Biochemist: Which surface of the target, a LysM domain-containing protein from Gualtarvirus, does this 82-residue minibinder cover?

The target sequence is: MKILLTDVILNTTIMVESNFIISAMSTDSGTAIRYHTGDDNSATTVVAEPIHYITNACNHEFRVYYVKPGDTLSEIAQVLGVSMSHLIKSNPNIVNPDRIYPMQVLKY

The starting binder is: SPERYADYSPEERARVLSWFADNLLFIGIFVGPEVEREVRRRLEQYARGELSFDEVVDALWDYFERLLREHPNYVLIRPLPR

Structural biologist: It covers a strand face that includes target Ile22 to Thr27 and Arg34, and an adjoining patch around Tyr66 and Arg99 to Val105. The binder meets these with two helices, an N-terminal loop and a C-terminal strand and tail. Every structure and binding outcome here is a computed prediction, with nothing measured.

Biochemist: Each mutation goes into the binder and is compared with the baseline, the best design so far. What does Asn23Arg do?

Structural biologist: Predicted binding is essentially unchanged, so the baseline stays. In the first helix, Asn23 hydrogen-bonds to target Tyr66 and touches Met103. Arginine keeps only the methionine contact, suggesting that this hydrogen bond is dispensable.

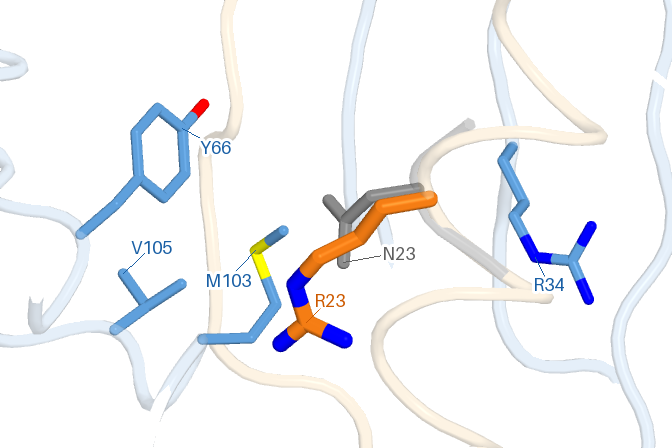
Asn23Arg near target Arg34, Tyr66, Met103 and Val105, with the old side chain gray, the new one orange and target residues blue. Each close-up shows one of several predicted models, with close polar atoms joined by dashes; some don't hold up in repeat predictions, and the text doesn't count them.

Biochemist: And Glu12Ile, in the same helix?

Structural biologist: It is predicted to diminish binding. Glu12 forms a salt bridge with target Arg99 and a hydrogen bond with Tyr101. Isoleucine can make neither, a plausible cause, though the mutant's placement is too uncertain to describe its contacts.

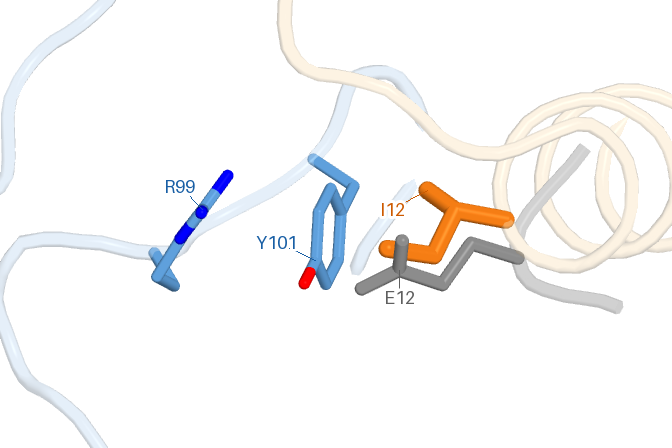
Glu12Ile with target Arg99 and Tyr101.

Biochemist: What about Val56Ile/Pro79Ala?

Structural biologist: Predicted binding is greatly improved, and this becomes the baseline. Position 56, in the third helix, has no consistent target contact with either residue. In the tail, Pro79 rests against target Val105 and Lys107, whereas alanine only grazes Val105. Binder Asn23 also gains a hydrogen bond to target Arg34. The tail may settle better without proline's ring, but this mutant cannot separate the two mutations.

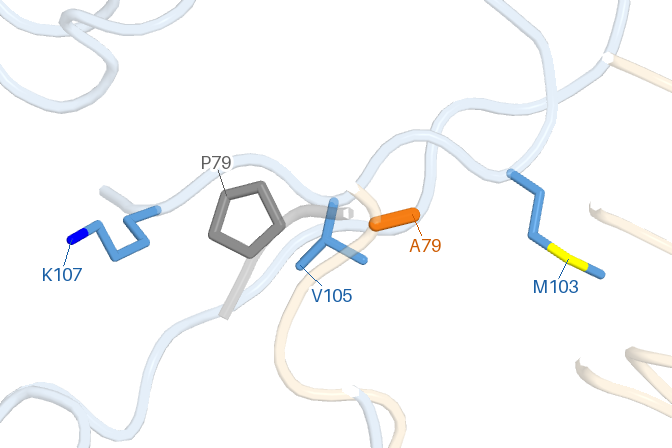
Pro79Ala with target Met103, Val105 and Lys107.

Biochemist: How does Phe26Tyr/Phe30Ser fare?

Structural biologist: It is inferior by the score. These first-helix phenylalanines cover the strand face: Phe26 spans target Ser23 to Met25, Ala32 to Arg34 and Thr44, while Phe30 meets Met25, Thr27 and Ala32. Tyrosine retains only Arg34, and serine hardly reaches Met25. Lost nonpolar burial probably matters, though neither mutation can be blamed individually.

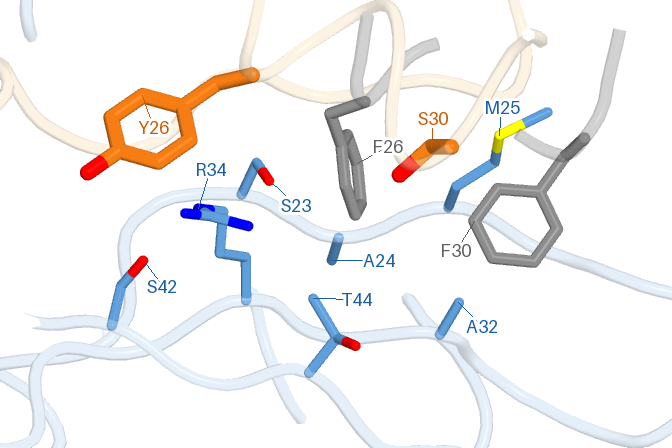
Phe26Tyr/Phe30Ser with target Ser23, Ala24, Met25, Ala32, Arg34 and Thr44.

Biochemist: What happens with Trp19Arg?

Structural biologist: Predicted binding is sharply reduced. In this baseline, Trp19 of the first helix just brushes target Met103, and arginine actually lies against it, so the contacts don't explain the loss. A charge may be poorly suited to these largely nonpolar surroundings.

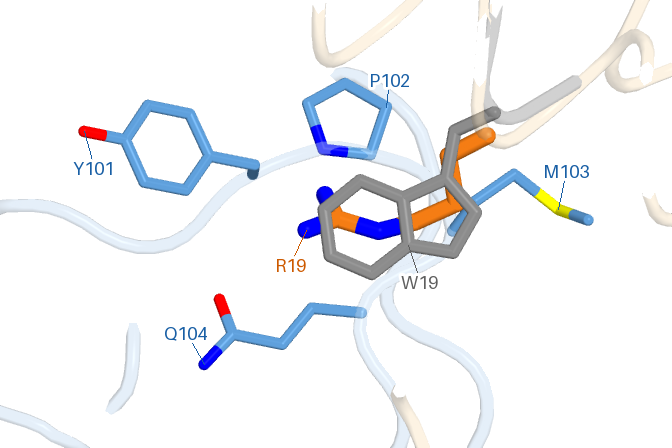
Trp19Arg with target Tyr101, Pro102, Met103 and Gln104.

Biochemist: And Tyr8Glu, in the N-terminal loop?

Structural biologist: This mutant is far inferior by the score. Tyr8 lies against target Arg99 and Tyr101 and hydrogen-bonds to the Ile100 backbone. Glutamate makes a salt bridge to Arg99 and a hydrogen bond to Tyr101, but binder Glu12 loses its own salt bridge, and Asp7 its backbone bond to Arg99. The new acid seems to compete with its neighbours while giving up the ring's packing.

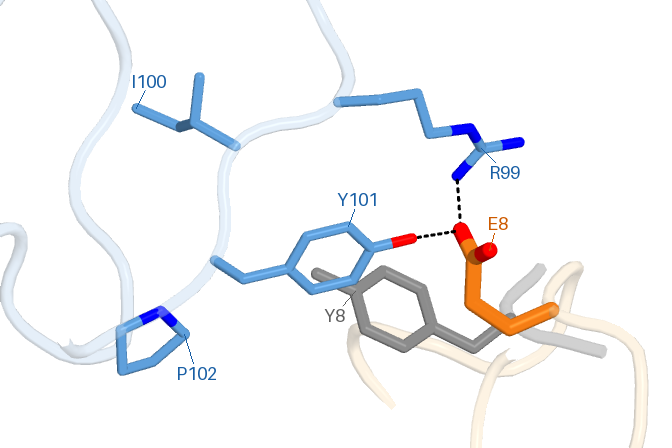
Tyr8Glu with target Arg99, Ile100, Tyr101 and Pro102.

Biochemist: What does Leu68Phe do in the third helix?

Structural biologist: It is predicted to diminish binding. Both side chains touch target Tyr66, so the ring adds no new partner. Binder Asp22 loses its salt bridge to target Arg34, but the contacts offer no clear cause.

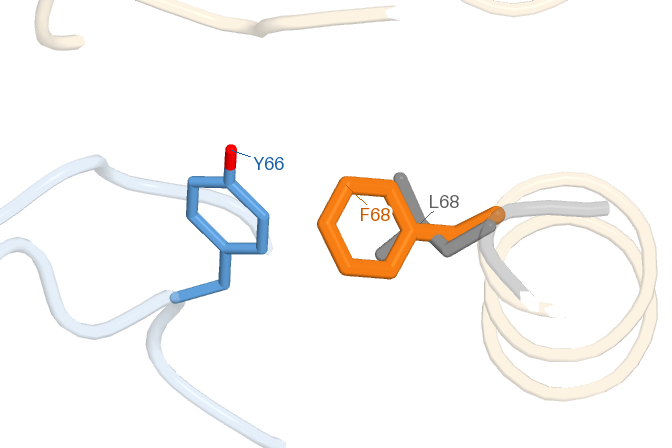
Leu68Phe with target Tyr66.

Biochemist: How about Asp22Ser/Phe26Pro?

Structural biologist: Predicted binding is greatly reduced. Serine gives up the salt bridge to target Arg34, and proline keeps only Arg34 out of the broad patch under Phe26. Proline also lacks the backbone NH that a helix needs, so it may distort the first helix. Their separate effects are unknown.

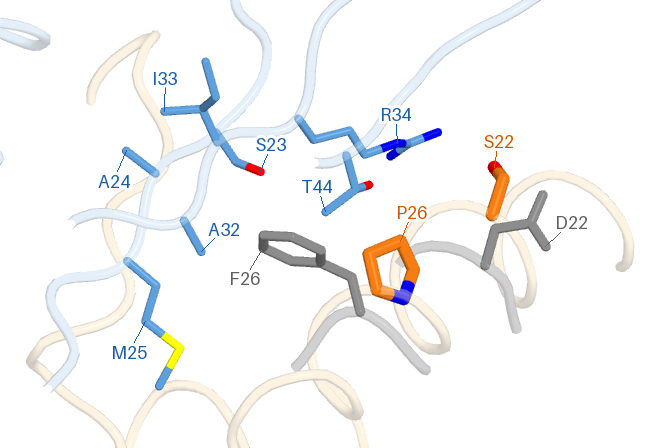
Asp22Ser/Phe26Pro with target Ser23, Ala24, Met25, Ala32, Ile33, Arg34 and Thr44.

Biochemist: And Leu80Pro, in the tail?

Structural biologist: It is predicted to boost binding, and joins the baseline. Leu80 has no lasting target contact, whereas proline settles against target His36 and may usefully stiffen the tail. Binder Asp22 loses its salt bridge to target Arg34 here too, so that pairing appears nonessential.

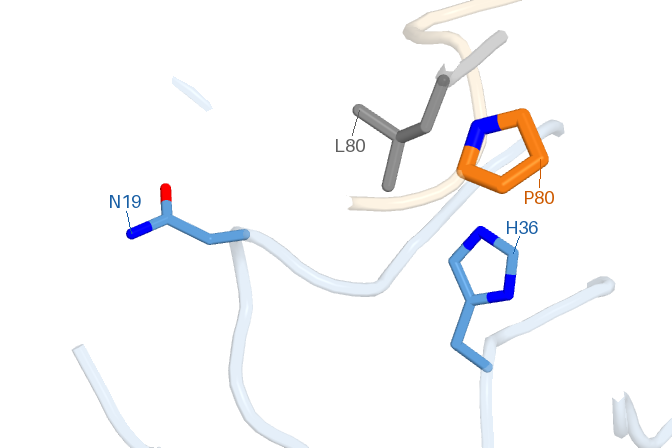
Leu80Pro with target Asn19 and His36.

Biochemist: What does Trp19Arg do on this baseline?

Structural biologist: It is again far inferior by the score. Trp19 now contacts target Ile22 and Met103 and hydrogen-bonds to the Met103 backbone. Arginine keeps only the Met103 packing, and binder Asn23 loses its bond to target Arg34. Both results suggest a preference for the large, uncharged ring.

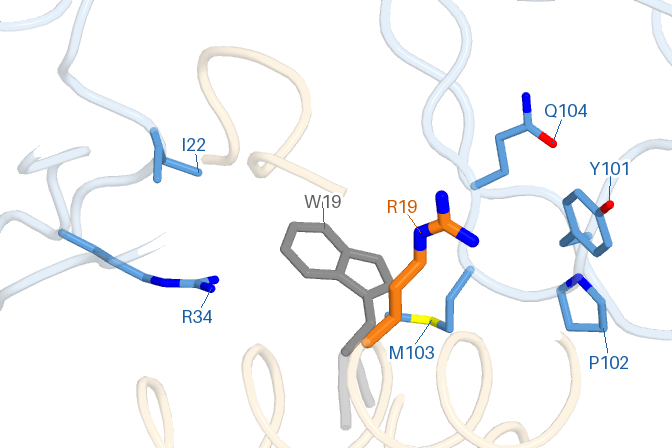
Trp19Arg with target Ile22, Arg34, Tyr101, Pro102, Met103 and Gln104.

Biochemist: What about the reversion Ala79Pro?

Structural biologist: Predicted binding is reduced, although proline touches target Val105 more fully than alanine does. Its bulk or rigid backbone may be the problem. This isolates position 79 and suggests that Pro79Ala contributed to the earlier gain.

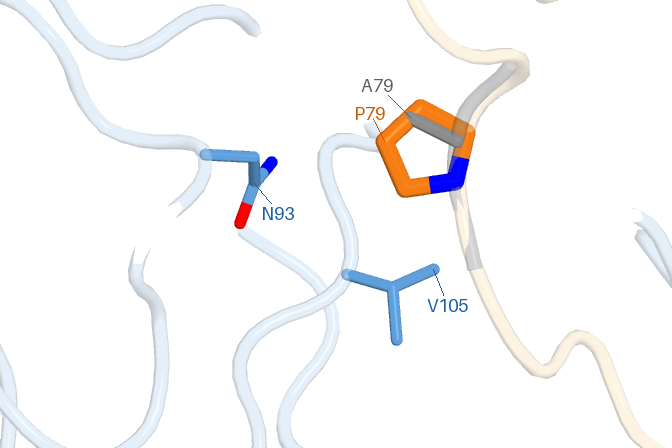
Ala79Pro with target Asn93 and Val105.

Biochemist: And Asn23His?

Structural biologist: It is predicted to diminish binding substantially. Histidine keeps the contact with target Met103 but loses asparagine's hydrogen bond to Arg34. Arginine was tolerated on the starting design, which lacked that bond, so either the bond now matters or a rigid ring fits less readily than a flexible chain.

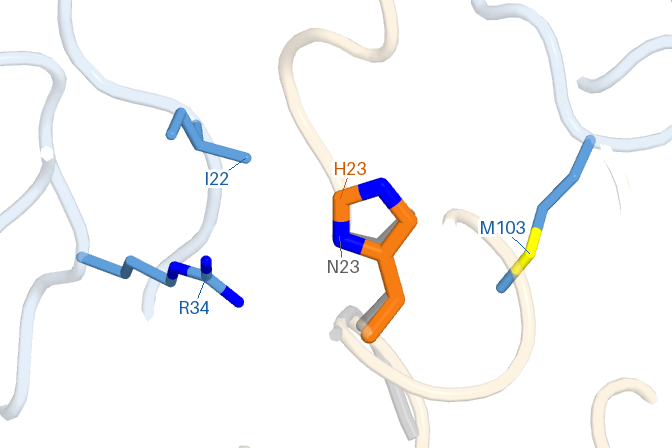
Asn23His with target Ile22, Arg34 and Met103.

Biochemist: How does Ala79Gly fare?

Structural biologist: It is far superior by the score and becomes the baseline. Alanine only skims target Val105, while glycine makes a backbone-to-backbone hydrogen bond with it. Having no side chain probably lets the tail approach and turn in a way that alanine and proline hinder.

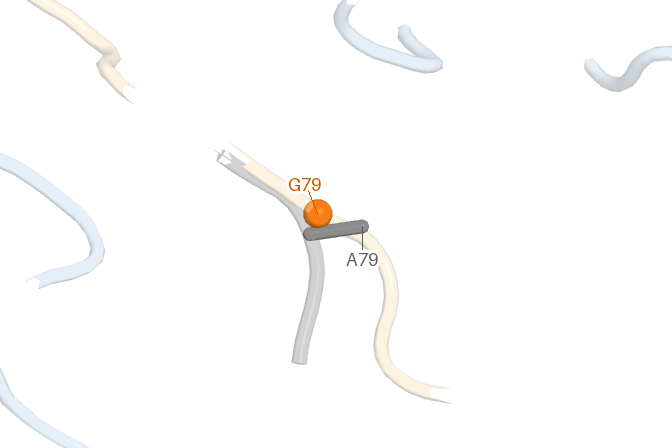
Ala79Gly, with no target residue near enough to be drawn.

Biochemist: And next door, Arg78Trp?

Structural biologist: Predicted binding is about unchanged, so arginine stays. Arg78 hydrogen-bonds to the backbone of target Ser18, Asn19 and Ile21, but sits near the like-charged Lys107. Tryptophan instead lies against target Phe20, Ile22 and His36. Both keep the backbone pairing with Ile22, and the side-chain gains and losses may cancel.

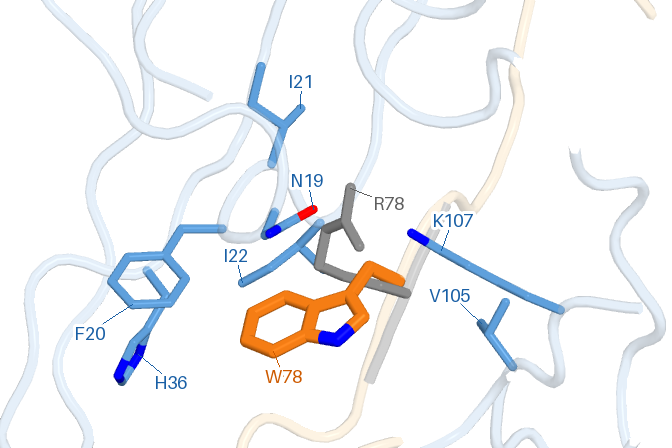
Arg78Trp with target Asn19, Phe20, Ile21, Ile22, His36, Val105 and Lys107.

Biochemist: What does Gly79Met do?

Structural biologist: Predicted binding is heavily reduced. Methionine touches target Gln104 and Val105, but the backbone bond to Val105 disappears. Binder Trp19 also loses its contact with target Ile22 and its bond to Met103. As with alanine and proline, a side chain here seems to get in the way.

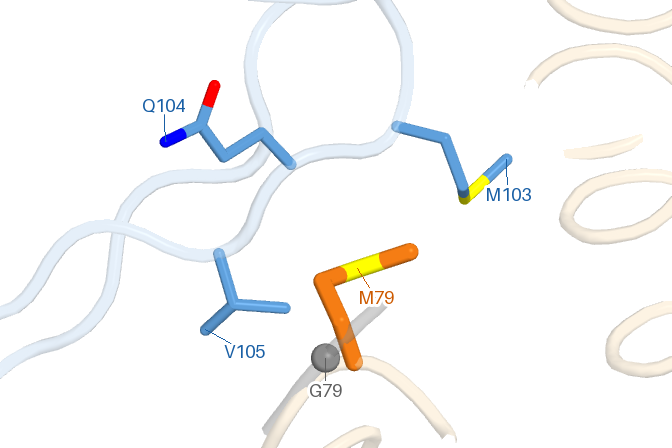
Gly79Met with target Met103, Gln104 and Val105.

Biochemist: How about Leu76Phe, in the binder's strand?

Structural biologist: This mutant is markedly inferior by the score. Leu76 nestles among target Ile22, Tyr66, Met103 and Val105. Phenylalanine loses Ile22 while keeping the others, and binder Trp19 loses its hold on target Met103. The larger ring probably crowds a pocket that leucine already fills.

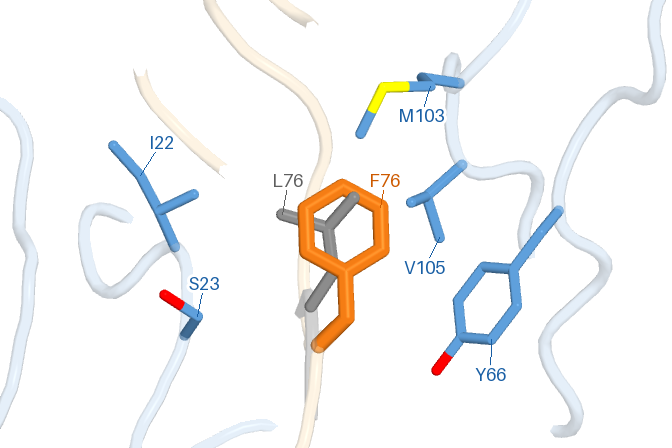
Leu76Phe with target Ile22, Ser23, Tyr66, Met103 and Val105.

Biochemist: And Phe64Asn, in the third helix?

Structural biologist: It is predicted to diminish binding severely. Phe64 rests on target Tyr66 and Met103, and a small polar amide would presumably leave that hydrophobic spot underfilled. The mutant has no reliably predicted position, so its contacts are unknown.

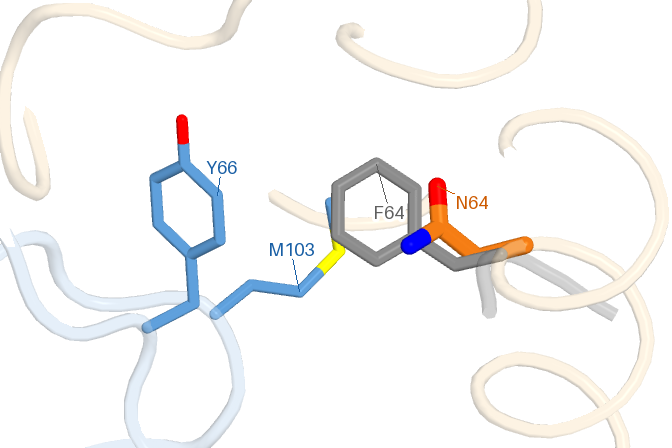
Phe64Asn with target Tyr66 and Met103.

Biochemist: What happens with Tyr5Met?

Structural biologist: Predicted binding is reduced. In the N-terminal loop, Tyr5 hydrogen-bonds to the backbone of target Gly70 and leans on Pro102. Methionine touches Pro69 instead, and binder Asp7 loses its salt bridge to target Arg99. Tyrosine's ring and hydroxyl probably help anchor this loop.

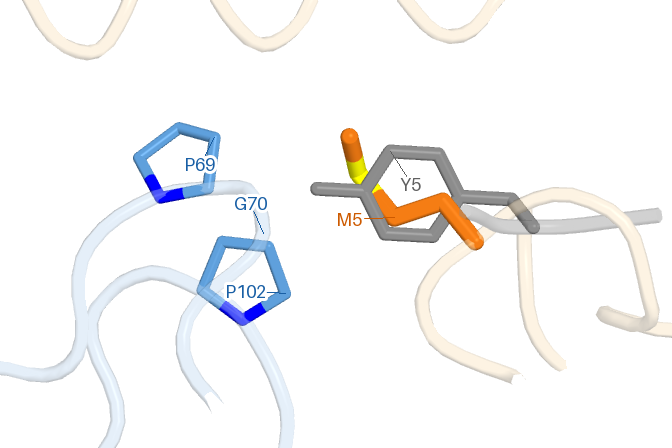
Tyr5Met with target Pro69, Gly70 and Pro102.

Biochemist: Which design comes out best overall?

Structural biologist: The one carrying Val56Ile/Pro79Gly/Leu80Pro relative to the start. It is far superior by the score, with a confidently predicted interface, in which Pro80 now touches target Gln104. The contribution of Ile56 remains unresolved.

Its sequence is: SPERYADYSPEERARVLSWFADNLLFIGIFVGPEVEREVRRRLEQYARGELSFDEIVDALWDYFERLLREHPNYVLIRGPPR

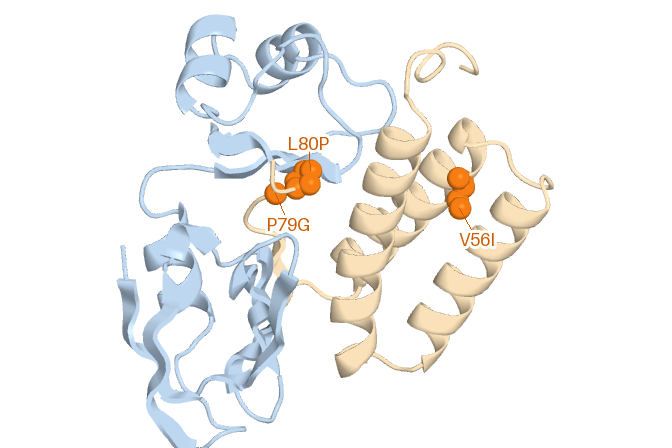
The final complex, with the target pale blue, the binder pale orange and the side chains that differ from the start as orange spheres.

Biochemist: So what does this target want from a binder?

Structural biologist: The predictions favor hydrophobic cover around target Tyr66 and Met103, from binder Trp19, Phe64 and the leucines at 68 and 76. They favor keeping Phe26 and Phe30 over the strand face, although these are only changed in double mutants. Around target Gly70 and Arg99 to Pro102, they favor binder Tyr5, Tyr8 and Glu12, which combine rings, hydrogen bonds and a salt bridge. Binder Asn23 suits target Arg34.

The binder's strand and tail pair with the target backbone at Ser26, Ala24, Ile22 and Val105. Here the predictions favor glycine at binder position 79 and proline at 80, while 78 accepts arginine or tryptophan. They disfavor a side chain at 79, phenylalanine at 68 or 76, histidine at 23, arginine at 19, a small polar residue at 64, and either adding an acid at 8 or removing the one at 12.